The target was coenzyme PQQ synthesis protein D (PqqD) from Bacteroidota.

Target sequence: MKIREEFKVREMAGEHVIVMPGRGGAADMTRIVSLNPSSMYLWEKLRGREFTAADAALLLTERYEVDADTARKDAGRWIASLAECGIVEE

Starting nanobody, numbered sequentially along its chain: EVQLVESGGRLVRTGGSLRLSCAASGRTSGVFKTGWFRQAPGKEREVVAAIYLRSGKTWHADFVKGRFTISRDNAKNTVYLQMNSLKPEDTAVYYCAAFERVGPNILELYWGQGTQVTVSS

A model of the two together, with the target as the first chain:
């Protein structure tokens, strides 16, 4: 899977955000994707490459005091959340 | 859900001052931050300032720093934007937005209908 190239993170009102396209291609300003620090870490490590859920889980265990099972669950949630928004593709 | 009504926009001269109000009503308990945005004709909506409602911590865009100040009155569920040293380029419709966290990576923004600010030469 990979992060789609057209999506970029920008700073807005103290949030790291991705603004989604709305109907007709205009930006949707009613609902935005916000990246907390761990999401930003995964984004920066994984953008521009092919990766698996295991790759994301391993990255979490390299940075945070988290066991492997918790890291797998957190990575899965992160991937599912971004895939549902069309940001990550298989 | 949360309802927002902006007020206070009007015509002012260059160098003038104006205070905008954003009154919130309805279900406000999940709202953690309120921001002011503006949109000039033919341009994208841009963030001007924001305030965290519990802490009072503020954020201001560089282009308004030192001229605009966001503040709050939690007892009135109202957020203000004090605009000083106004310039013609500040002419826009000003919107307030309430921020609610609705998922681990998802924010929902609730918008007012906007108030027009016009700064004449």
């Amino acid at each position: 899977m990979k992060i789609r190239e057209e999506f970029k993170v920008r700073e807005m009102a103290g949030e790291h955000v991705i603004v989604m396209p709305g109907r007709g291609g205009a930006a949707d300003m009613t609902r935005i994707v916000s990246l907390n620090p761990s999401s930003m870490y995964l984004w920066e490590k994984l953008r521009g490459r092919e990766f698996t859920a295991a790759d994301a889980a391993l990255l979490l265990t390299e940075r945070y005091e988290v066991d492997a099972d918790t890291a797998r669950k957190d990575a899965g949630r992160w991937i599912a959340s971004l895939a549902e928004c069309g940001i990550v593709e298989e | 859900e949360v309802q927002l009504v902006e007020s206070g926009g009007r015509l002012v001269r260059t160098g003038g001052s104006l205070r905008l109000s954003c009154a919130a009503s309805g279900r406000t308990s999940g709202v953690f931050k309120t921001g002011w945005f503006r949109q000039a004709p033919g341009k994208e909506r841009e963030v001007v300032a924001a305030i965290y409602l519990r802490s009072g911590k503020t954020w201001h865009a560089d282009f308004v720093k030192g001229r605009f100040t966001i503040s709050r009155d939690n007892a009135k569920n109202t957020v203000y934007l004090q605009m000083n040293s106004l310039k013609p380029e500040d002419t826009a419709v000003y919107y307030c937005a309430a921020f609610e966290r609705v998922g681990p990576n998802i924010l929902e923004l609730y918008w007012g209908q906007g108030t027009q600010v016009t700064v004449s030469s």

Every structure and every effect on binding here came from a model's assessment of the interface, and none was measured.

## Step 1: Positions 32 and 34

The first mutations were p.Phe32Tyr/p.Thr34Ile, both in the binder's CDR1 loop. Phe32 only grazed the target's Glu15, and Thr34 had no lasting contact.

Predicted affinity stayed about level, so the starting sequence remained the working design. The tyrosine formed a hydrogen bond to Glu15, but binder Lys33 and Leu107 stopped packing against that glutamate, which may have cancelled the gain.

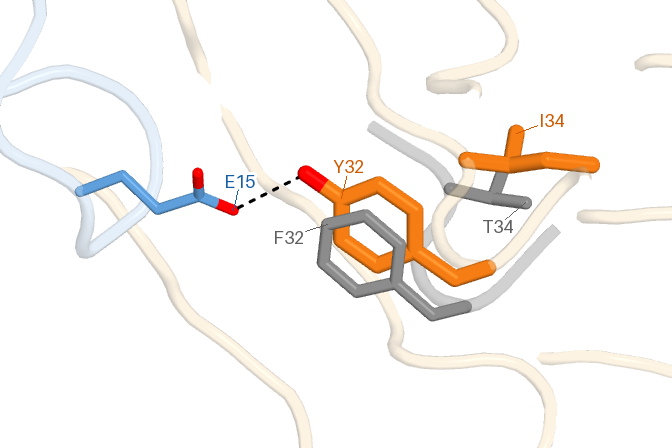
The p.Phe32Tyr/p.Thr34Ile mutations with target Glu15, showing old side chains in gray, new ones in orange and the target in blue. Each close-up shows one of several predicted models, with close polar atoms joined by dashes; the text follows the consensus of the predictions, so the two can differ.

## Step 2: Positions 30, 99, 106 and 107

Next came p.Gly30Asn/p.Phe99Trp/p.Ile106Thr/p.Leu107Ala. Binder Gly30 had no regular partner. In CDR3, Phe99 brushed target Met12 and Ala13, Ile106 rested on target Arg31, and Leu107 lay against target Glu15, Ile32 and Ser34.

By the model, the variant was about as likely to bind, and it was set aside. Thr106 moved to target Val33, while Ala107 kept only a backbone hydrogen bond to Ile32. A new salt bridge from binder Glu108 to Arg31 perhaps offset the lost packing.

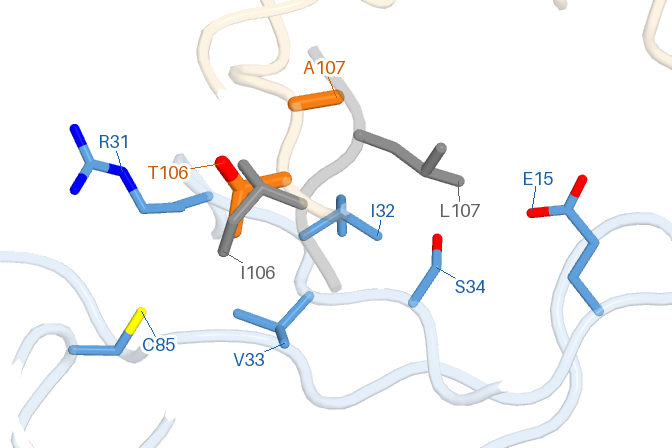
The p.Ile106Thr/p.Leu107Ala mutations near target Arg31, Ile32 and Val33.

## Step 3: Positions 99, 105, 107 and 108

This step combined p.Phe99Trp/p.Asn105Gly/p.Leu107Val/p.Glu108Asp. Binder Phe99 and Leu107 sat as just described, Asn105 hydrogen-bonded to target Ser34 and Ser39, and Glu108 skimmed target Thr30 and Arg31.

Predicted affinity rose, and this became the working design. Asp108 formed a salt bridge with Arg31, Gly105 and Val107 preserved the backbone bonds to the target's strand, and Trp99 made only light contact. Binder Pro104 and Ile106 also reached Ser81 on a target helix. Smaller side chains may have let the loop settle closer, though no single mutation could be credited.

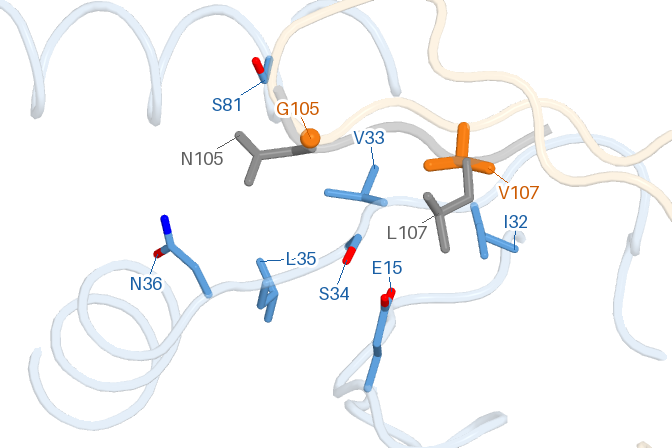
The p.Asn105Gly/p.Leu107Val mutations beside target Ile32, Ser34 and Ser81.

## Step 4: Positions 33, 59, 107 and 108

The new working design received p.Lys33Asn/p.Trp59Phe/p.Val107Leu/p.Asp108Ala. Its Lys33 and Asp108 formed salt bridges with target Glu15 and Arg31, respectively. Trp59 in CDR2 covered target Ala13 and Gly14, and Val107 sat against target Ile32.

Predicted affinity fell sharply, and the variant was dropped. The model could not place it reliably on the target. Removing both salt bridges at once was a plausible cause.

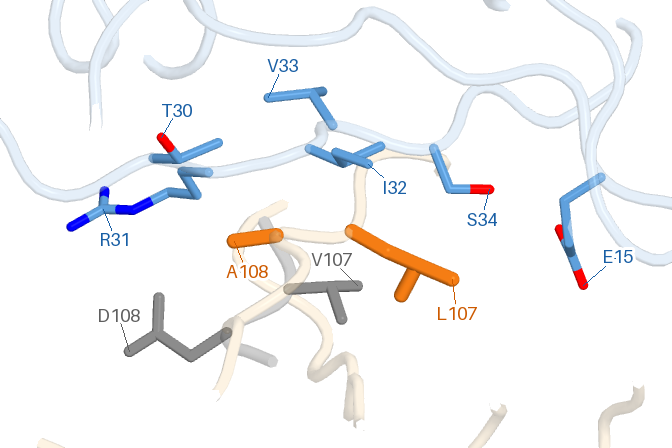
The p.Val107Leu/p.Asp108Ala mutations with target Arg31 and Ile32.

## Step 5: Positions 52, 106, 108 and 109

Then came p.Tyr52Arg/p.Ile106Leu/p.Asp108His/p.Leu109Pro. Binder Tyr52 hydrogen-bonded to target Glu15, Ile106 nestled among target Arg31, Ser81, Glu84 and Cys85, and Asp108 paired with Arg31. Leu109 covered target Met29, Thr30 and Ile32, bonding to the Thr30 backbone.

The model judged binding far less likely, and nothing was kept. There was no dependable pose to inspect. Proline lacks a backbone amide hydrogen and could have disrupted the strand pairing, while histidine could not replace aspartate's negative charge.

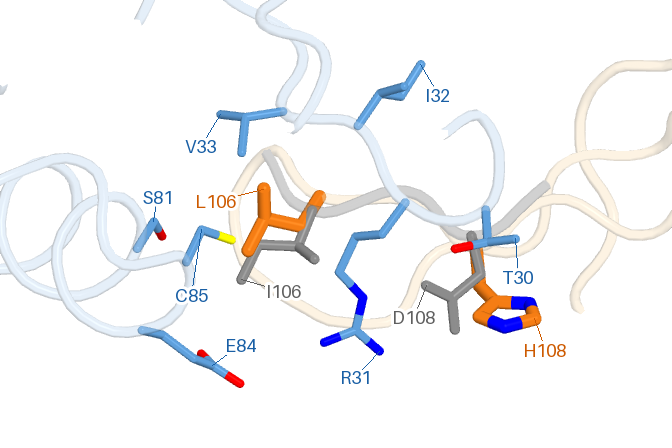
The p.Ile106Leu/p.Asp108His mutations laid onto the earlier pose, near target Arg31, Ser81 and Cys85.

## Step 6: Positions 34, 106, 107 and 109

Here the mutations were p.Thr34Ile/p.Ile106Thr/p.Val107Ala/p.Leu109Ile. Binder Thr34 had no stable contact, whereas the three CDR3 side chains lined the target from Met29 to Ile32, with Ile106 also meeting the helix.

The set was predicted to diminish binding greatly and was discarded. Its placement was uncertain, but shrinking or reshaping three hydrophobic side chains may have left the backbone pairing poorly supported.

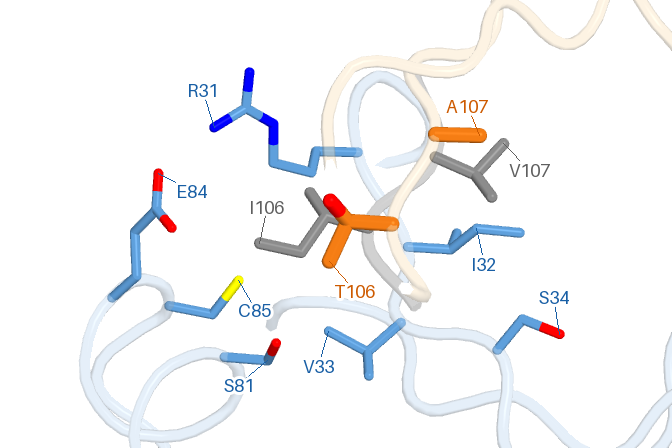
The p.Ile106Thr/p.Val107Ala mutations laid onto the earlier pose, beside target Arg31, Ile32 and Ser81.

## Step 7: Positions 33 and 107

The pair p.Lys33Glu/p.Val107Leu changed the lysine that bridged to target Glu15 and the valine that rested on target Ile32.

Predicted affinity plunged, so the working design stood. No trustworthy complex emerged. Because leucine had fitted at 107 in the starting design, suspicion fell mainly on the charge reversal, which would have set two glutamates facing each other.

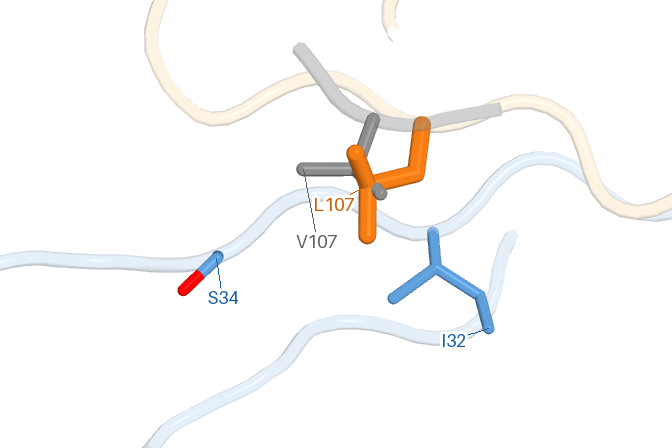
The p.Val107Leu mutation with target Ile32 and Ser34.

## Step 8: Positions 106 and 107

Now p.Ile106Thr/p.Val107Ala appeared without other changes. Binder Ile106 lay between target Arg31 and the helix, and Val107 leaned on target Ile32.

By the model, this variant was much less likely to bind, and it was rejected. It had no well-defined pose. Yet the same two residues had been tolerated in step 2, alongside binder Asn105 and Glu108. Perhaps the loop depended more on hydrophobic packing once it carried a flexible glycine at 105.

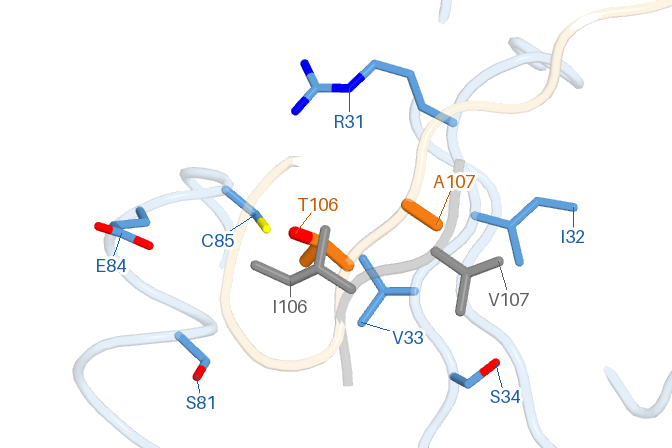
The p.Ile106Thr/p.Val107Ala mutations among target Arg31, Ile32, Ser81 and Cys85.

## Step 9: Positions 32 and 33

Back in CDR1, the mutations were p.Phe32Tyr/p.Lys33Asn. Phe32 had no persistent contact by now, while Lys33 held its salt bridge to target Glu15.

A large fall in predicted affinity followed, and neither mutation was retained. The model gave no reliable contacts. Since tyrosine had been tolerated in step 1, the loss of lysine's positive charge was the likelier explanation.

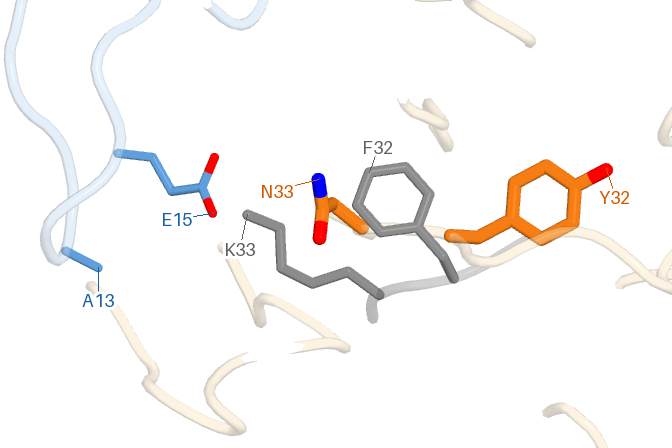
The p.Phe32Tyr/p.Lys33Asn mutations near target Ala13 and Glu15.

## Step 10: Positions 59, 106, 108 and 109

This step introduced p.Trp59Tyr/p.Ile106Val/p.Asp108Leu/p.Leu109Met. Binder Trp59 covered target Ala13 and Gly14, Ile106 and Asp108 both engaged target Arg31, and Leu109 lay over target Met29, Thr30 and Ile32.

Together they were predicted to diminish binding severely, leaving the working design in place. Without a credible pose the cause remained open, although the negative charge at 108 had been removed, as in steps 4 and 5.

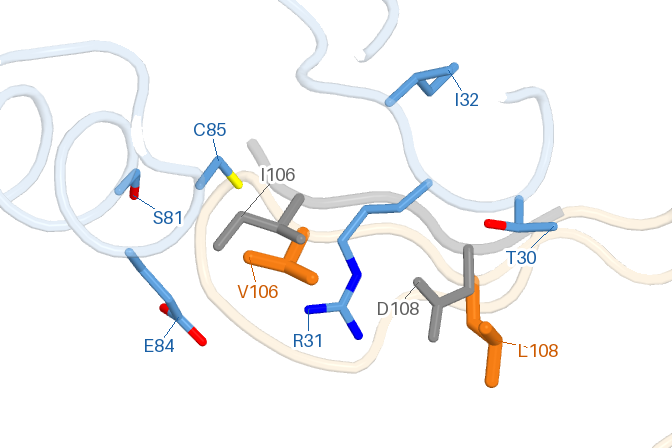
The p.Ile106Val/p.Asp108Leu mutations laid onto the earlier pose, with target Thr30, Arg31 and Cys85.

## Step 11: Positions 32 and 105

Next was p.Phe32Tyr/p.Gly105Gln. Binder Phe32 still lacked a regular partner, and Gly105 offered only a backbone bond to target Ser34.

The pair was predicted to boost binding, and both entered the working design. Tyr32 packed against target Glu15 and hydrogen-bonded to it. Gln105 kept the backbone bond, added a hydrogen bond to target Ser39 and touched target Ser81. These gains apparently outweighed the helix contacts lost by binder Pro104 and Ile106, though each mutation's share was unknown.

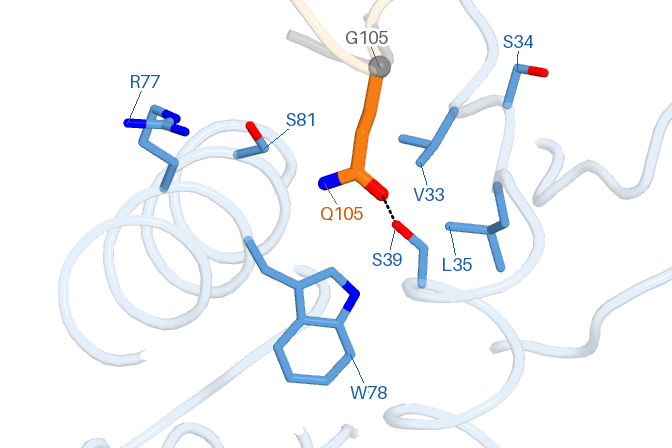
The p.Gly105Gln mutation amid target Ser34, Ser39 and Ser81.

## Step 12: Positions 33 and 106

With p.Lys33Tyr/p.Ile106Lys, both loops changed again. Binder Lys33 engaged target Glu15 and the backbone of Ala13, while Ile106 rested against target Arg31.

Binding became far less likely in the model, and the variant was abandoned. No convincing arrangement was found. Tyrosine could not maintain the salt bridge, and a lysine at 106 may have been repelled by Arg31.

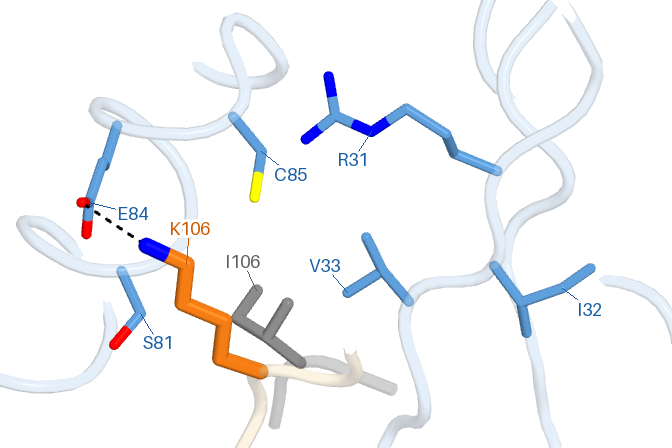
The p.Ile106Lys mutation beside target Arg31, Glu84 and Cys85.

## Step 13: Positions 99, 105, 108 and 109

CDR3 then received p.Trp99Phe/p.Gln105Asn/p.Asp108Asn/p.Leu109Ile. Trp99 lay on target Ala13, and Gln105 reached target Ser34, Ser39 and Ser81. Asp108 bridged to target Arg31, with Leu109 covering the neighbouring residues.

Predicted affinity fell, so these were not adopted. Phe99 shifted to target Met12 and Ile32, Asn105 bonded to Ser34 and Ser81, and Ile109 kept leucine's contacts. Asn108 held Arg31 by a hydrogen bond alone. The missing charge attraction may have contributed, along with lost packing from binder Phe37 and Val47.

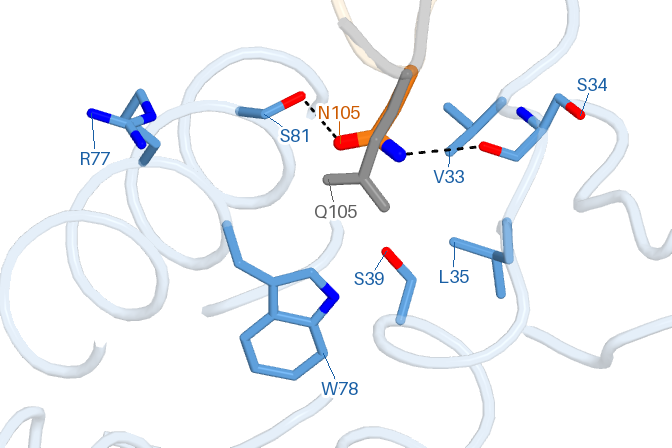
The p.Gln105Asn mutation with target Ser34, Ser39 and Ser81.

## Step 14: Positions 32 and 106

The mutations p.Tyr32Phe/p.Ile106Leu replaced the tyrosine bonded to target Glu15 and the isoleucine lying against target Arg31.

This variant was less likely to bind, by the model, and the working design was unchanged. Lacking the hydroxyl, Phe32 scarcely reached Glu15, and Leu106 traded Arg31 for target Cys85. Binder Lys33 and Trp99 also lost contact with target Ala13. Either mutation could have loosened the fit.

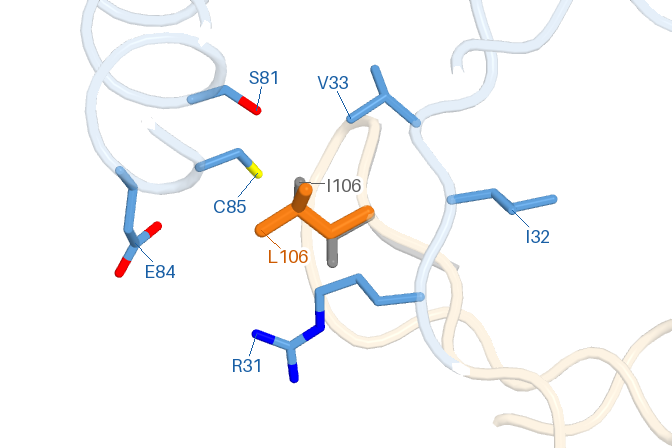
The p.Ile106Leu mutation near target Arg31 and Cys85.

## Step 15: Positions 59 and 105

Then came p.Trp59Tyr/p.Gln105Asn. Binder Trp59 covered target Ala13 and Gly14, and Gln105 contacted target Ser34, Ser39 and Ser81.

Predicted affinity hardly moved, and the pair was not carried forward. Tyrosine covered the same loop, and asparagine reached all three serines, so both seemed adequate substitutes. That suggested the decline in step 13 owed more to its other mutations.

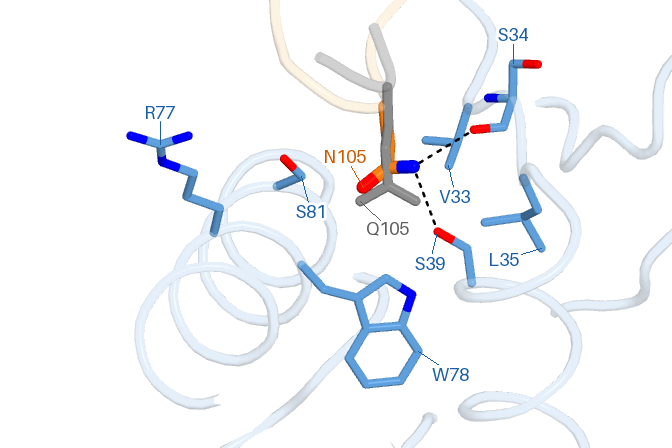
The p.Gln105Asn mutation beside target Ser34, Ser39, Trp78 and Ser81.

## Step 16: Positions 32, 59, 107 and 109

This step joined p.Tyr32His/p.Trp59Leu/p.Val107Ile/p.Leu109Ser. Binder Tyr32 and Trp59 held the target from Ala13 to Glu15. Val107 and Leu109 shared target Ile32, with Leu109 also touching Met29 and Thr30.

The combination was predicted to diminish binding drastically and was left behind. The model could not settle on a pose. A small, polar serine would probably have left the hydrophobic patch uncovered, and losing the flat ring at 59 may have added to the cost.

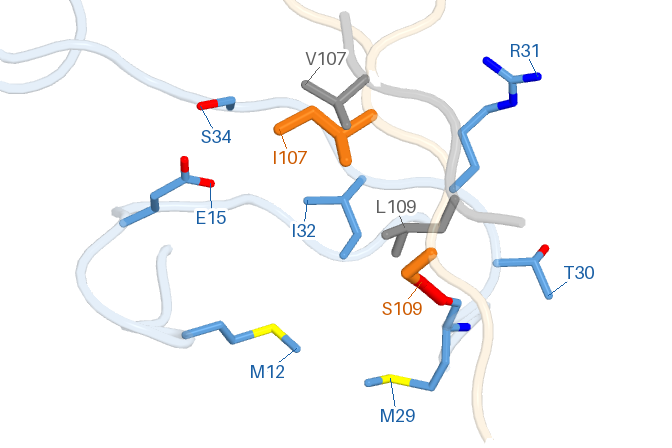
The p.Val107Ile/p.Leu109Ser mutations with target Met29, Thr30 and Ile32.

## Step 17: Positions 34 and 105

The mutations here were p.Thr34Ile/p.Gln105Leu. Binder Thr34 had no lasting contact, while Gln105 bonded to target Ser34 and Ser39 and leaned on Ser81.

Predicted affinity rose, and both joined the working design. Leu105 gave up the Ser39 bond but kept its backbone pairing and packed against target Trp78 and Ser81. Binder Pro104 gained contact with target Arg77, and Ile106 with target Ser81 and Glu84. Better packing along this helix was the likely reason, although an indirect effect of binder Ile34, still without a target partner, could not be excluded.

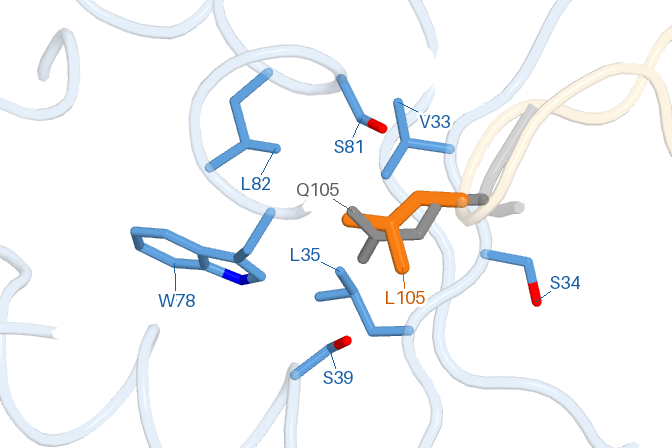
The p.Gln105Leu mutation among target Ser34, Trp78 and Ser81.

## What the predictions favored

Step 17 gave the best design overall, with predicted affinity far above the start and a confidently modelled interface. It carried p.Phe32Tyr/p.Thr34Ile/p.Phe99Trp/p.Asn105Leu/p.Leu107Val/p.Glu108Asp.

Final sequence: EVQLVESGGRLVRTGGSLRLSCAASGRTSGVYKIGWFRQAPGKEREVVAAIYLRSGKTWHADFVKGRFTISRDNAKNTVYLQMNSLKPEDTAVYYCAAWERVGPLIVDLYWGQGTQVTVSS

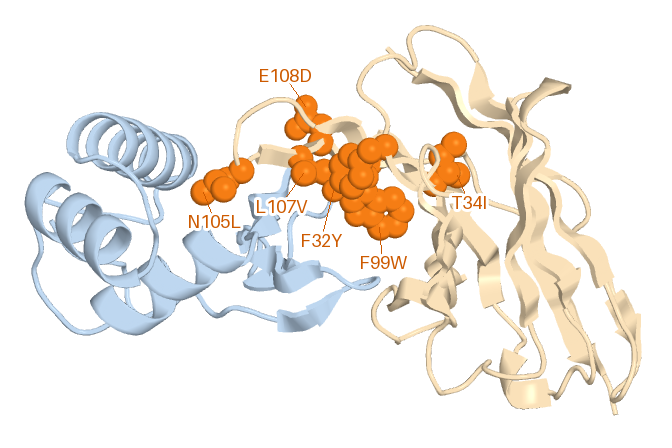
The final complex, with the target in pale blue, the binder in pale orange and side chains that differ from the start as orange spheres.

The predictions favored a CDR3 whose backbone at 105, 107 and 109 paired with target Ser34, Ile32 and Thr30. Hydrophobic side chains surrounded that pairing: binder Leu105 and Ile106 met the helix, while Val107 and Leu109 covered target Ile32. Position 105 also accepted glutamine or asparagine, and aspartate at 108 complemented target Arg31.

At the target's Met12 to Glu15 segment, the model favored a positive lysine at binder position 33, with tyrosines at 32 and 52 also bonding to Glu15. An aromatic ring at 59, tryptophan or tyrosine, covered the turn, and framework Phe37 and Val47 met target Met12.

The changes to avoid, inferred from mutations made in combination, were removing the charge at binder position 33 or 108, shrinking 106 and 107 together beside a glycine at 105, placing lysine at 106, and putting proline or serine at 109.